Designing a minibinder for a DinB family protein

The target is a DinB family protein from Chitinophagaceae, and the sequence used may be a single domain of it. Its binding site spans helices rich in leucine and phenylalanine, nearby strands and loops, and several arginines and lysines.

Target sequence: MNKQQIISRLQKNHHDFADYIRSLREEDFLFTTDNKWTAGQQAEHILRAIKPVKLAFTLPKFFLKLFFGKANRPSRTYEQLLDRYKEKLAAGGRASGRFIPQPVAFNAKEKICNEILLVNDALCKKVNSCAEEELESYILPHPLLGKLTLREMLYFNILHVEHHRNSVAMLLHRTALA

The starting binder has 69 residues and three helices: DDEAALRAALSSIPSPDQALEFAEEWGDIFREYIDNDDDDEDDWDDDDEDRFMRRFALFMRLVEEERQQ

A model of the two together, with the target as the first chain:
Amino acid sequence: MNKQQIISRLQKNHHDFADYIRSLREEDFLFTTDNKWTAGQQAEHILRAIKPVKLAFTLPKFFLKLFFGKANRPSRTYEQLLDRYKEKLAAGGRASGRFIPQPVAFNAKEKICNEILLVNDALCKKVNSCAEEELESYILPHPLLGKLTLREMLYFNILHVEHHRNSVAMLLHRTALA
Amino acid sequence: DDEAALRAALSSIPSPDQALEFAEEWGDIFREYIDNDDDDEDDWDDDDEDRFMRRFALFMRLVEEERQQ
């Protein structure tokens, strides 16, 4: 995907997620079983995941190079990265540390959804300012996927929010939890 | 040399709070990356990890100095 396609997919998937979370009644927003995250916790998790990526794109690229170096391989395709993510999850990969969400009250639903969209919009504006070459040249570490190019990290944000939207839908069908 | 580059990096950030946010967020992310100890196909080697750890530790010290005035 080029950067314009990436921006389009980031906007679509984060809006779809926020709209889905906003549509939930209180009992569904707070529902959980088998120690799974609530819908509110999954929204908080998405917010915690996108904030550091938006911050990294806000910083000068020399800053990223100073800490993380430069890429020495081309980006995977979106499909290759998605397959690798699924492989890591099947192997028992899970969120840890700062990505484990705290409980979220129902009255925080609108605030969390608004923050997700504000952070994602700011990220998309910074991506639009990047040259296509910069998306291939710099890297960020990912705790599960390892060293990613900036393009691959953006692919992750697209697939990750869709994954968690689907996880909320499966939780609330309740048949997937039996 | 690293200190001069890191002071320039710190000066390029709009606020001390943003510098601290970067240090906390990306320090935790990198720590989790190392803790996963995965035999991954990525090309991050021991020299890259040593460079990150050294520079990050020095950056955290400089951020703390700036916040203390």

All structures and outcomes here are computer predictions, not laboratory measurements. Every replacement is made in the binder, and each variant is built on and compared with the running best, initially the starting design.

1. Suppose E25Q is introduced in the second helix. What happens to predicted binding? Result: It stays about the same. Binder E25 forms a salt bridge with target R98. Glutamine gives up the charge but still rests against R98 and also reaches target P52, suggesting that this ion pair is dispensable. The replacement is not kept.

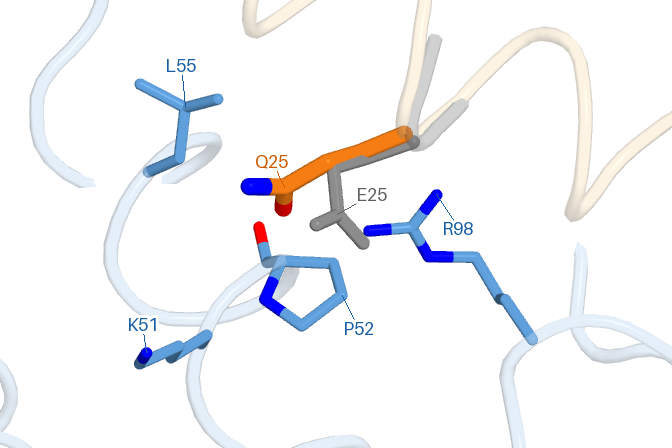
E25Q is shown with the old side chain in gray, the new one in orange, and target K51, P52, L55 and R98 in blue. Here and below, any dashes link polar atoms that lie close in one sampled model; a bond that most other predictions lack is treated as absent in the text.

2. If you tried D48E+F52W in the third helix, what outcome would you anticipate? Result: Essentially no change in predicted binding. The longer acid at position 48 loses the salt bridge to target K147, while tryptophan at 52 covers target F67 and F68 as phenylalanine did. This patch seems to accommodate a larger ring, but neither replacement is carried forward.

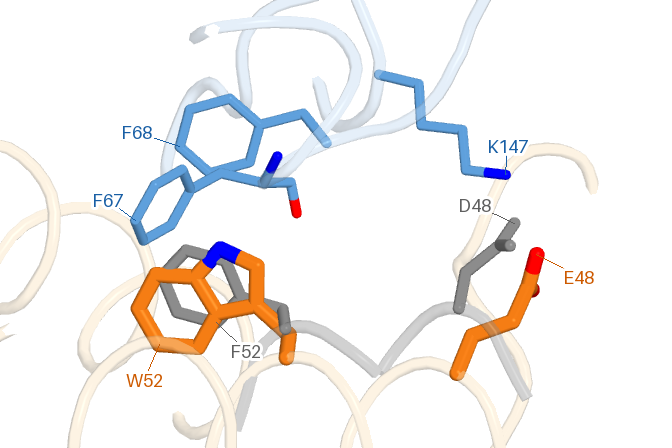
F52W and D48E are shown with target F67, F68 and K147.

3. Is modelled binding preserved, improved or reduced following E21F+R51W? Result: Preserved. In the second helix, phenylalanine at 21 retains the contact with target L55 and adds target K51. Position 51 in the binder's third helix only grazes the target around L66 and F67, whether it is arginine or tryptophan. The extra aromatic bulk brings no evident benefit and is not kept.

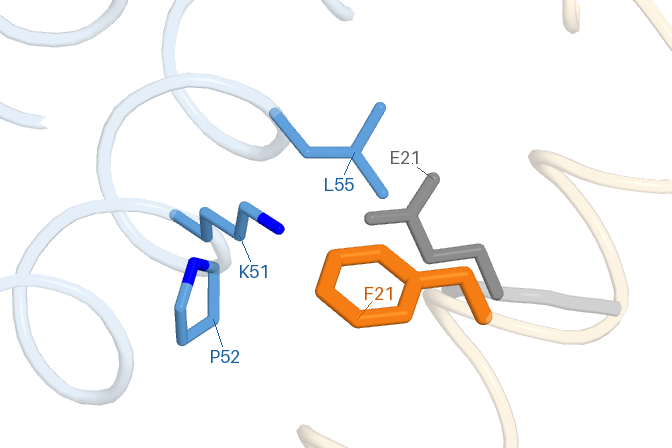
E21F is shown beside target K51, P52 and L55.

4. True or false: compared with the running best, D38G changes predicted binding very little. Result: True. Position 38 lies in the acidic loop between the second and third helices, and neither aspartate nor glycine holds a steady contact there, which may explain the indifference. Elsewhere, binder S12 picks up target F62. The starting design remains the running best.

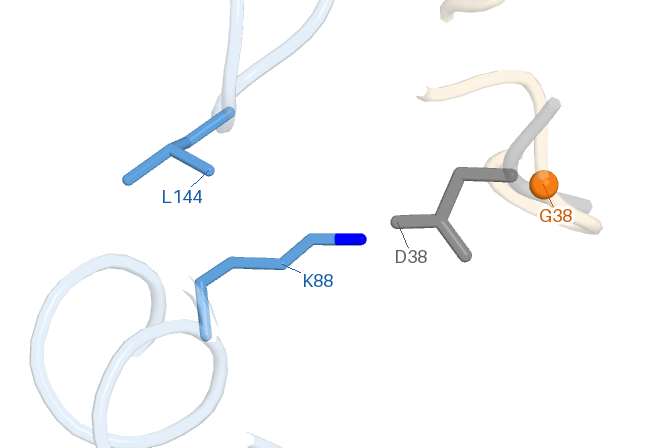
D38G is shown with target K88 and L144.

5. Is the E25M+D40G variant predicted to be better, worse or the same as the running best? Result: About the same. Methionine at 25 trades the salt bridge with target R98 for packing against target K51, P52 and R98. Glycine at loop position 40 loses the bridge to target R84, while binder E41 gains one to target R76. The new contacts may offset the losses. Neither replacement is kept.

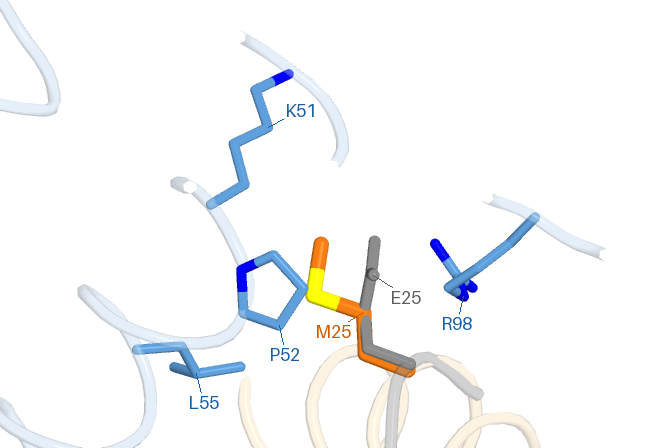
E25M is shown among target K51, P52, L55 and R98.

6. Would the D38G+M53Q variant be expected to bind less well than the running best? Result: No, about as well. Neither loop position 38 nor position 53 in the third helix engages the target steadily, before or after. Binder S12 meets target F62, as it does with D38G alone, so M53Q appears to add little. The running best is unchanged.

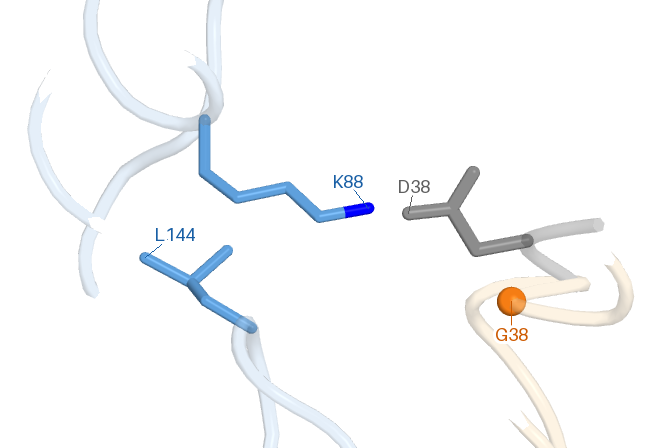
The D38G replacement of this variant is shown with target K88 and L144.

7. Suppose D28Q+W44Y is introduced. What happens to computed binding? Result: It holds roughly level. Glutamine at 28, in the second helix, touches target R98 without the former salt bridge. At loop position 44, tyrosine retains target I139 and K147, loses F68 and P141, and gains N72. Binder F30 now reaches target F68, perhaps compensating for the smaller ring. The pair is not adopted.

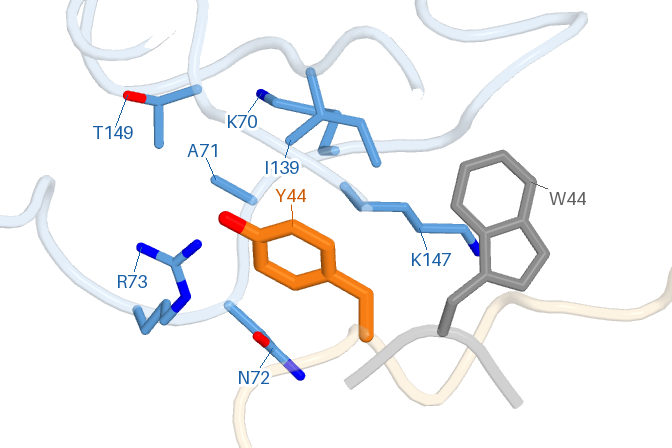
W44Y is shown with target residues including N72, I139 and K147.

8. What outcome would you anticipate from E32Q in the second helix? Result: Essentially no change in modelled binding. Glutamine keeps the hydrogen bond to target S96 and the contact with target F99, but loses the hydrogen bonds to the backbone of target G97 and R98. Binder D42 gains a backbone hydrogen bond with target K147. The charge at 32 seems optional, and E32 stays.

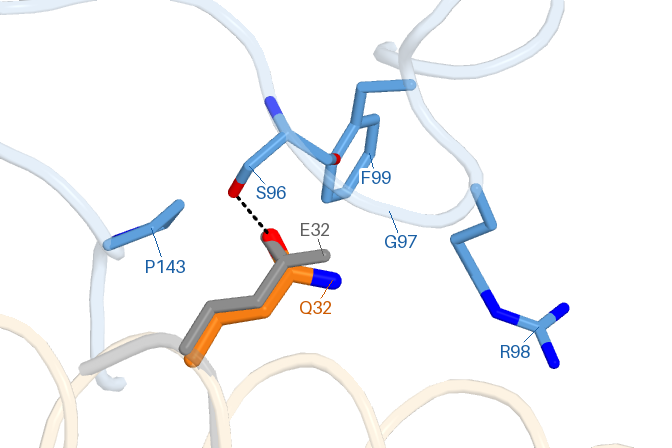
E32Q is shown with target S96, G97, R98, F99 and P143.

9. Is predicted binding preserved, improved or reduced following W26L+R55Y? Result: Preserved. Binder W26, in the second helix, hydrogen bonds to the backbone of target P52 and nestles among target P52, A56, F68, L140 and P141. Leucine reaches only target F67. In the third helix, tyrosine at 55 stays against target L66 and F67 but loses arginine's hydrogen bond to the L66 backbone. The contacts do not explain why such losses cost so little. Neither replacement is kept.

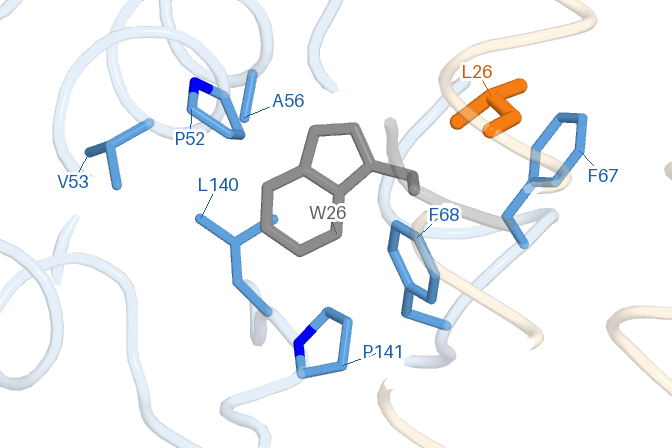
W26L is shown with target residues including P52, A56, F67, F68 and P141.

10. True or false: compared with the running best, I29Y+F59Q changes predicted binding very little. Result: False; it deteriorates sharply. Binder I29, in the second helix, sits against target P52 and F99, and binder F59, in the third, against target F63 and F67. The variant cannot be placed reliably on the target, so its contacts are unknown. Tyrosine may crowd its site, or polar glutamine may suit the aromatic patch poorly, but neither can be blamed alone. Both are discarded.

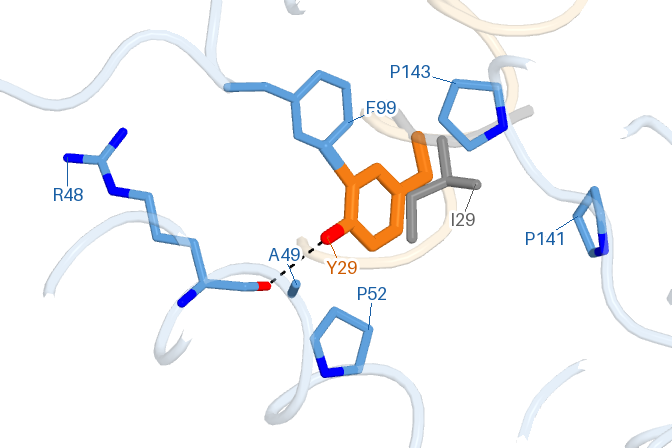
I29Y is shown with target residues including P52, F99, P141 and P143.

11. Is the D42V variant better, worse or the same as the running best in computed binding? Result: About the same. Binder D42, in the acidic loop, forms salt bridges with target R73 and R76 and touches target G146. Valine makes no lasting contact. These bridges may contribute little net stability, as is common for ion pairs exposed to water. D42 is retained.

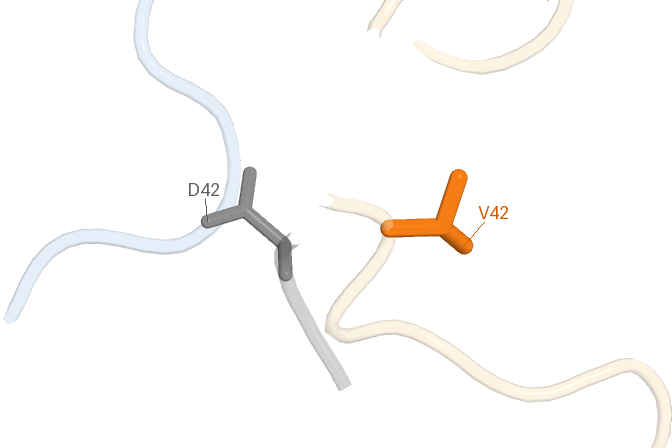
D42V is shown with the old binder laid onto the new pose and no target residue near enough to draw.

12. Would the I13V+I34V variant be expected to bind less well than the running best? Result: No, it is predicted to bind better. In the loop after the first helix, valine at 13 keeps target F63 but loses target L59. Position 34, in the second helix, has no steady contact either way. Binder I29 gains target P143, binder F30 gains target F68, and binder F22 exchanges target F68 for L64. The smaller side chains may let the second helix settle differently, though their roles cannot be separated. This variant becomes the running best.

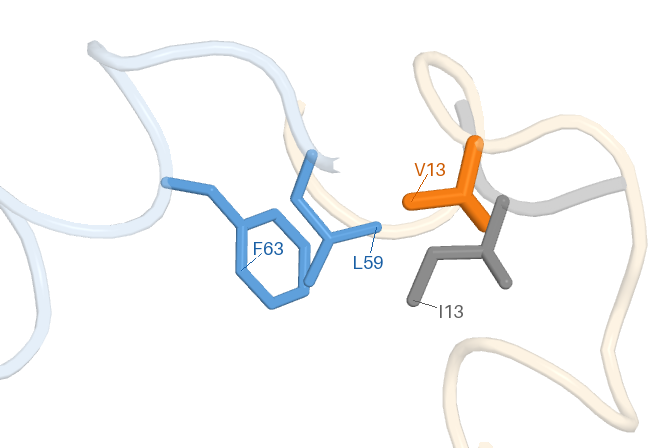
I13V is shown beside target L59 and F63.

13. Suppose D42F+R55F is introduced. What happens to predicted binding? Result: It decreases. Phenylalanine at 42 lies against target R73 and R76 without aspartate's salt bridges. Phenylalanine at 55 touches target L66 and F67 but loses the hydrogen bond to the L66 backbone. Binder L6, V13 and F30 also lose hydrophobic contacts, although other contacts form. Earlier variants tolerate losing the same polar bonds separately, so the cause may be their joint loss or disturbed packing. Neither replacement is kept.

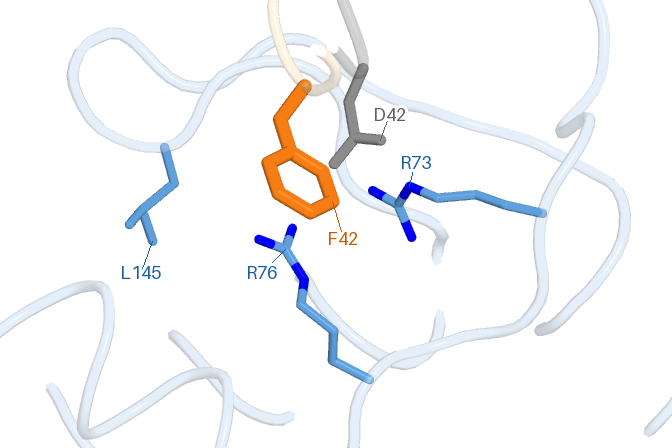
D42F is shown with target R73, R76 and L145.

14. If you tried A8R+F56M, what outcome would you anticipate? Result: An improvement in modelled binding. In the first helix, alanine at 8 has no steady contact, whereas the longer arginine reaches target F62. In the third, methionine at 56 keeps target F67 and releases target F68, which binder F22 regains. Arginine's reach and methionine's flexibility could each suit this aromatic surface. Both replacements join the running best.

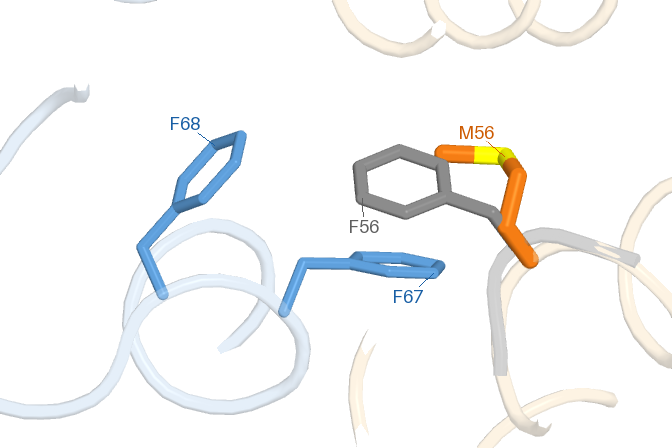
F56M is shown beside target F67 and F68.

15. Is computed binding preserved, improved or reduced following Q18M+D48E? Result: Improved. At position 18 in the second helix, glutamine touches target L55, while methionine reaches both L55 and L59. Glutamate at 48 only brushes target K147, where aspartate forms a salt bridge. Matching a nonpolar side chain to the leucines is a plausible source of the gain, especially as D48E+F52W is neutral, but Q18M is not tested alone. Both are carried forward.

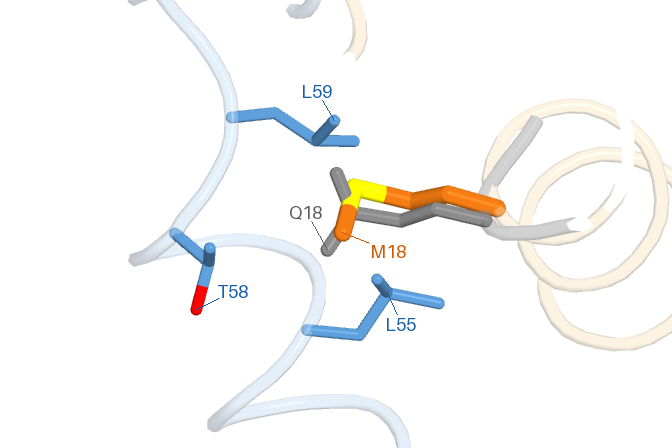
Q18M is shown with target L55, T58 and L59.

16. True or false: compared with the running best, Y33T changes predicted binding very little. Result: False; it improves. Tyrosine at 33, in the second helix, touches only target G146. Threonine fits against target P141, H142 and G146 and hydrogen bonds to the H142 backbone. Its short side chain seems to put a hydroxyl where the target's main chain can use it. Binder D42 also gains a salt bridge with target R84 and a backbone hydrogen bond with target K147. The replacement is kept.

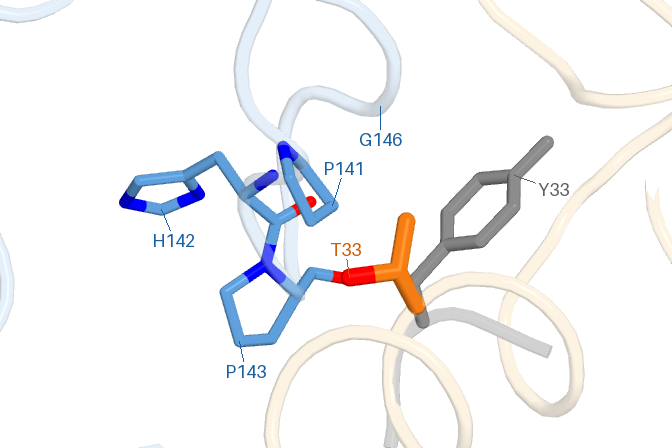
Y33T is shown with target P141, H142, P143 and G146.

The overall best design carries A8R+I13V+Q18M+Y33T+I34V+D48E+F56M. It is predicted to bind far better than the starting design, and its interface is modelled with confidence.

Final sequence: DDEAALRRALSSVPSPDMALEFAEEWGDIFRETVDNDDDDEDDWDDDEEDRFMRRMALFMRLVEEERQQ

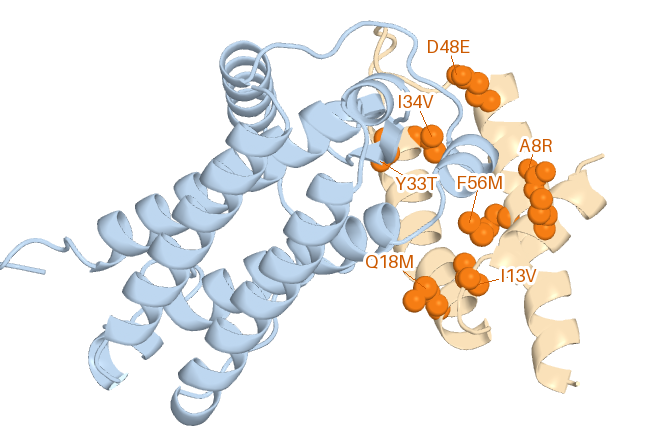
The final complex is shown with the target in pale blue, the binder in pale orange, and side chains that differ from the start as orange spheres.

The predictions favor a broad nonpolar face against target L55, L59, F62, F63, L66, F67 and F68. Binder L6, A9, V13, M18, F22, F52, M56 and F59 supply much of it, with R8 resting on target F62. Valines at 13 and 34, methionines at 18 and 56, and arginine at 8 all belong to favored variants, though each arrives as part of a pair.

Along the second helix, binder W26, I29 and F30 together cover target P52, F99 and the stretch around P141, although a variant with leucine at 26 is tolerated. The clearest single preference is for small, hydrogen-bonding threonine over tyrosine at binder position 33.

Around this core, binder E25 and D28 pair with target R98, the acidic loop meets target R73, R76, R84 and K88, and binder E48 bridges to target K147 in the final model. Acids complement these sites, but the individual bridges tested appear dispensable. The combinations to avoid are I29Y+F59Q above all, and also D42F+R55F. No variant that introduces an aromatic side chain improves predicted binding. Overall, the predictions favor well-fitted nonpolar side chains and a hydrogen bond to the target's backbone over added rings.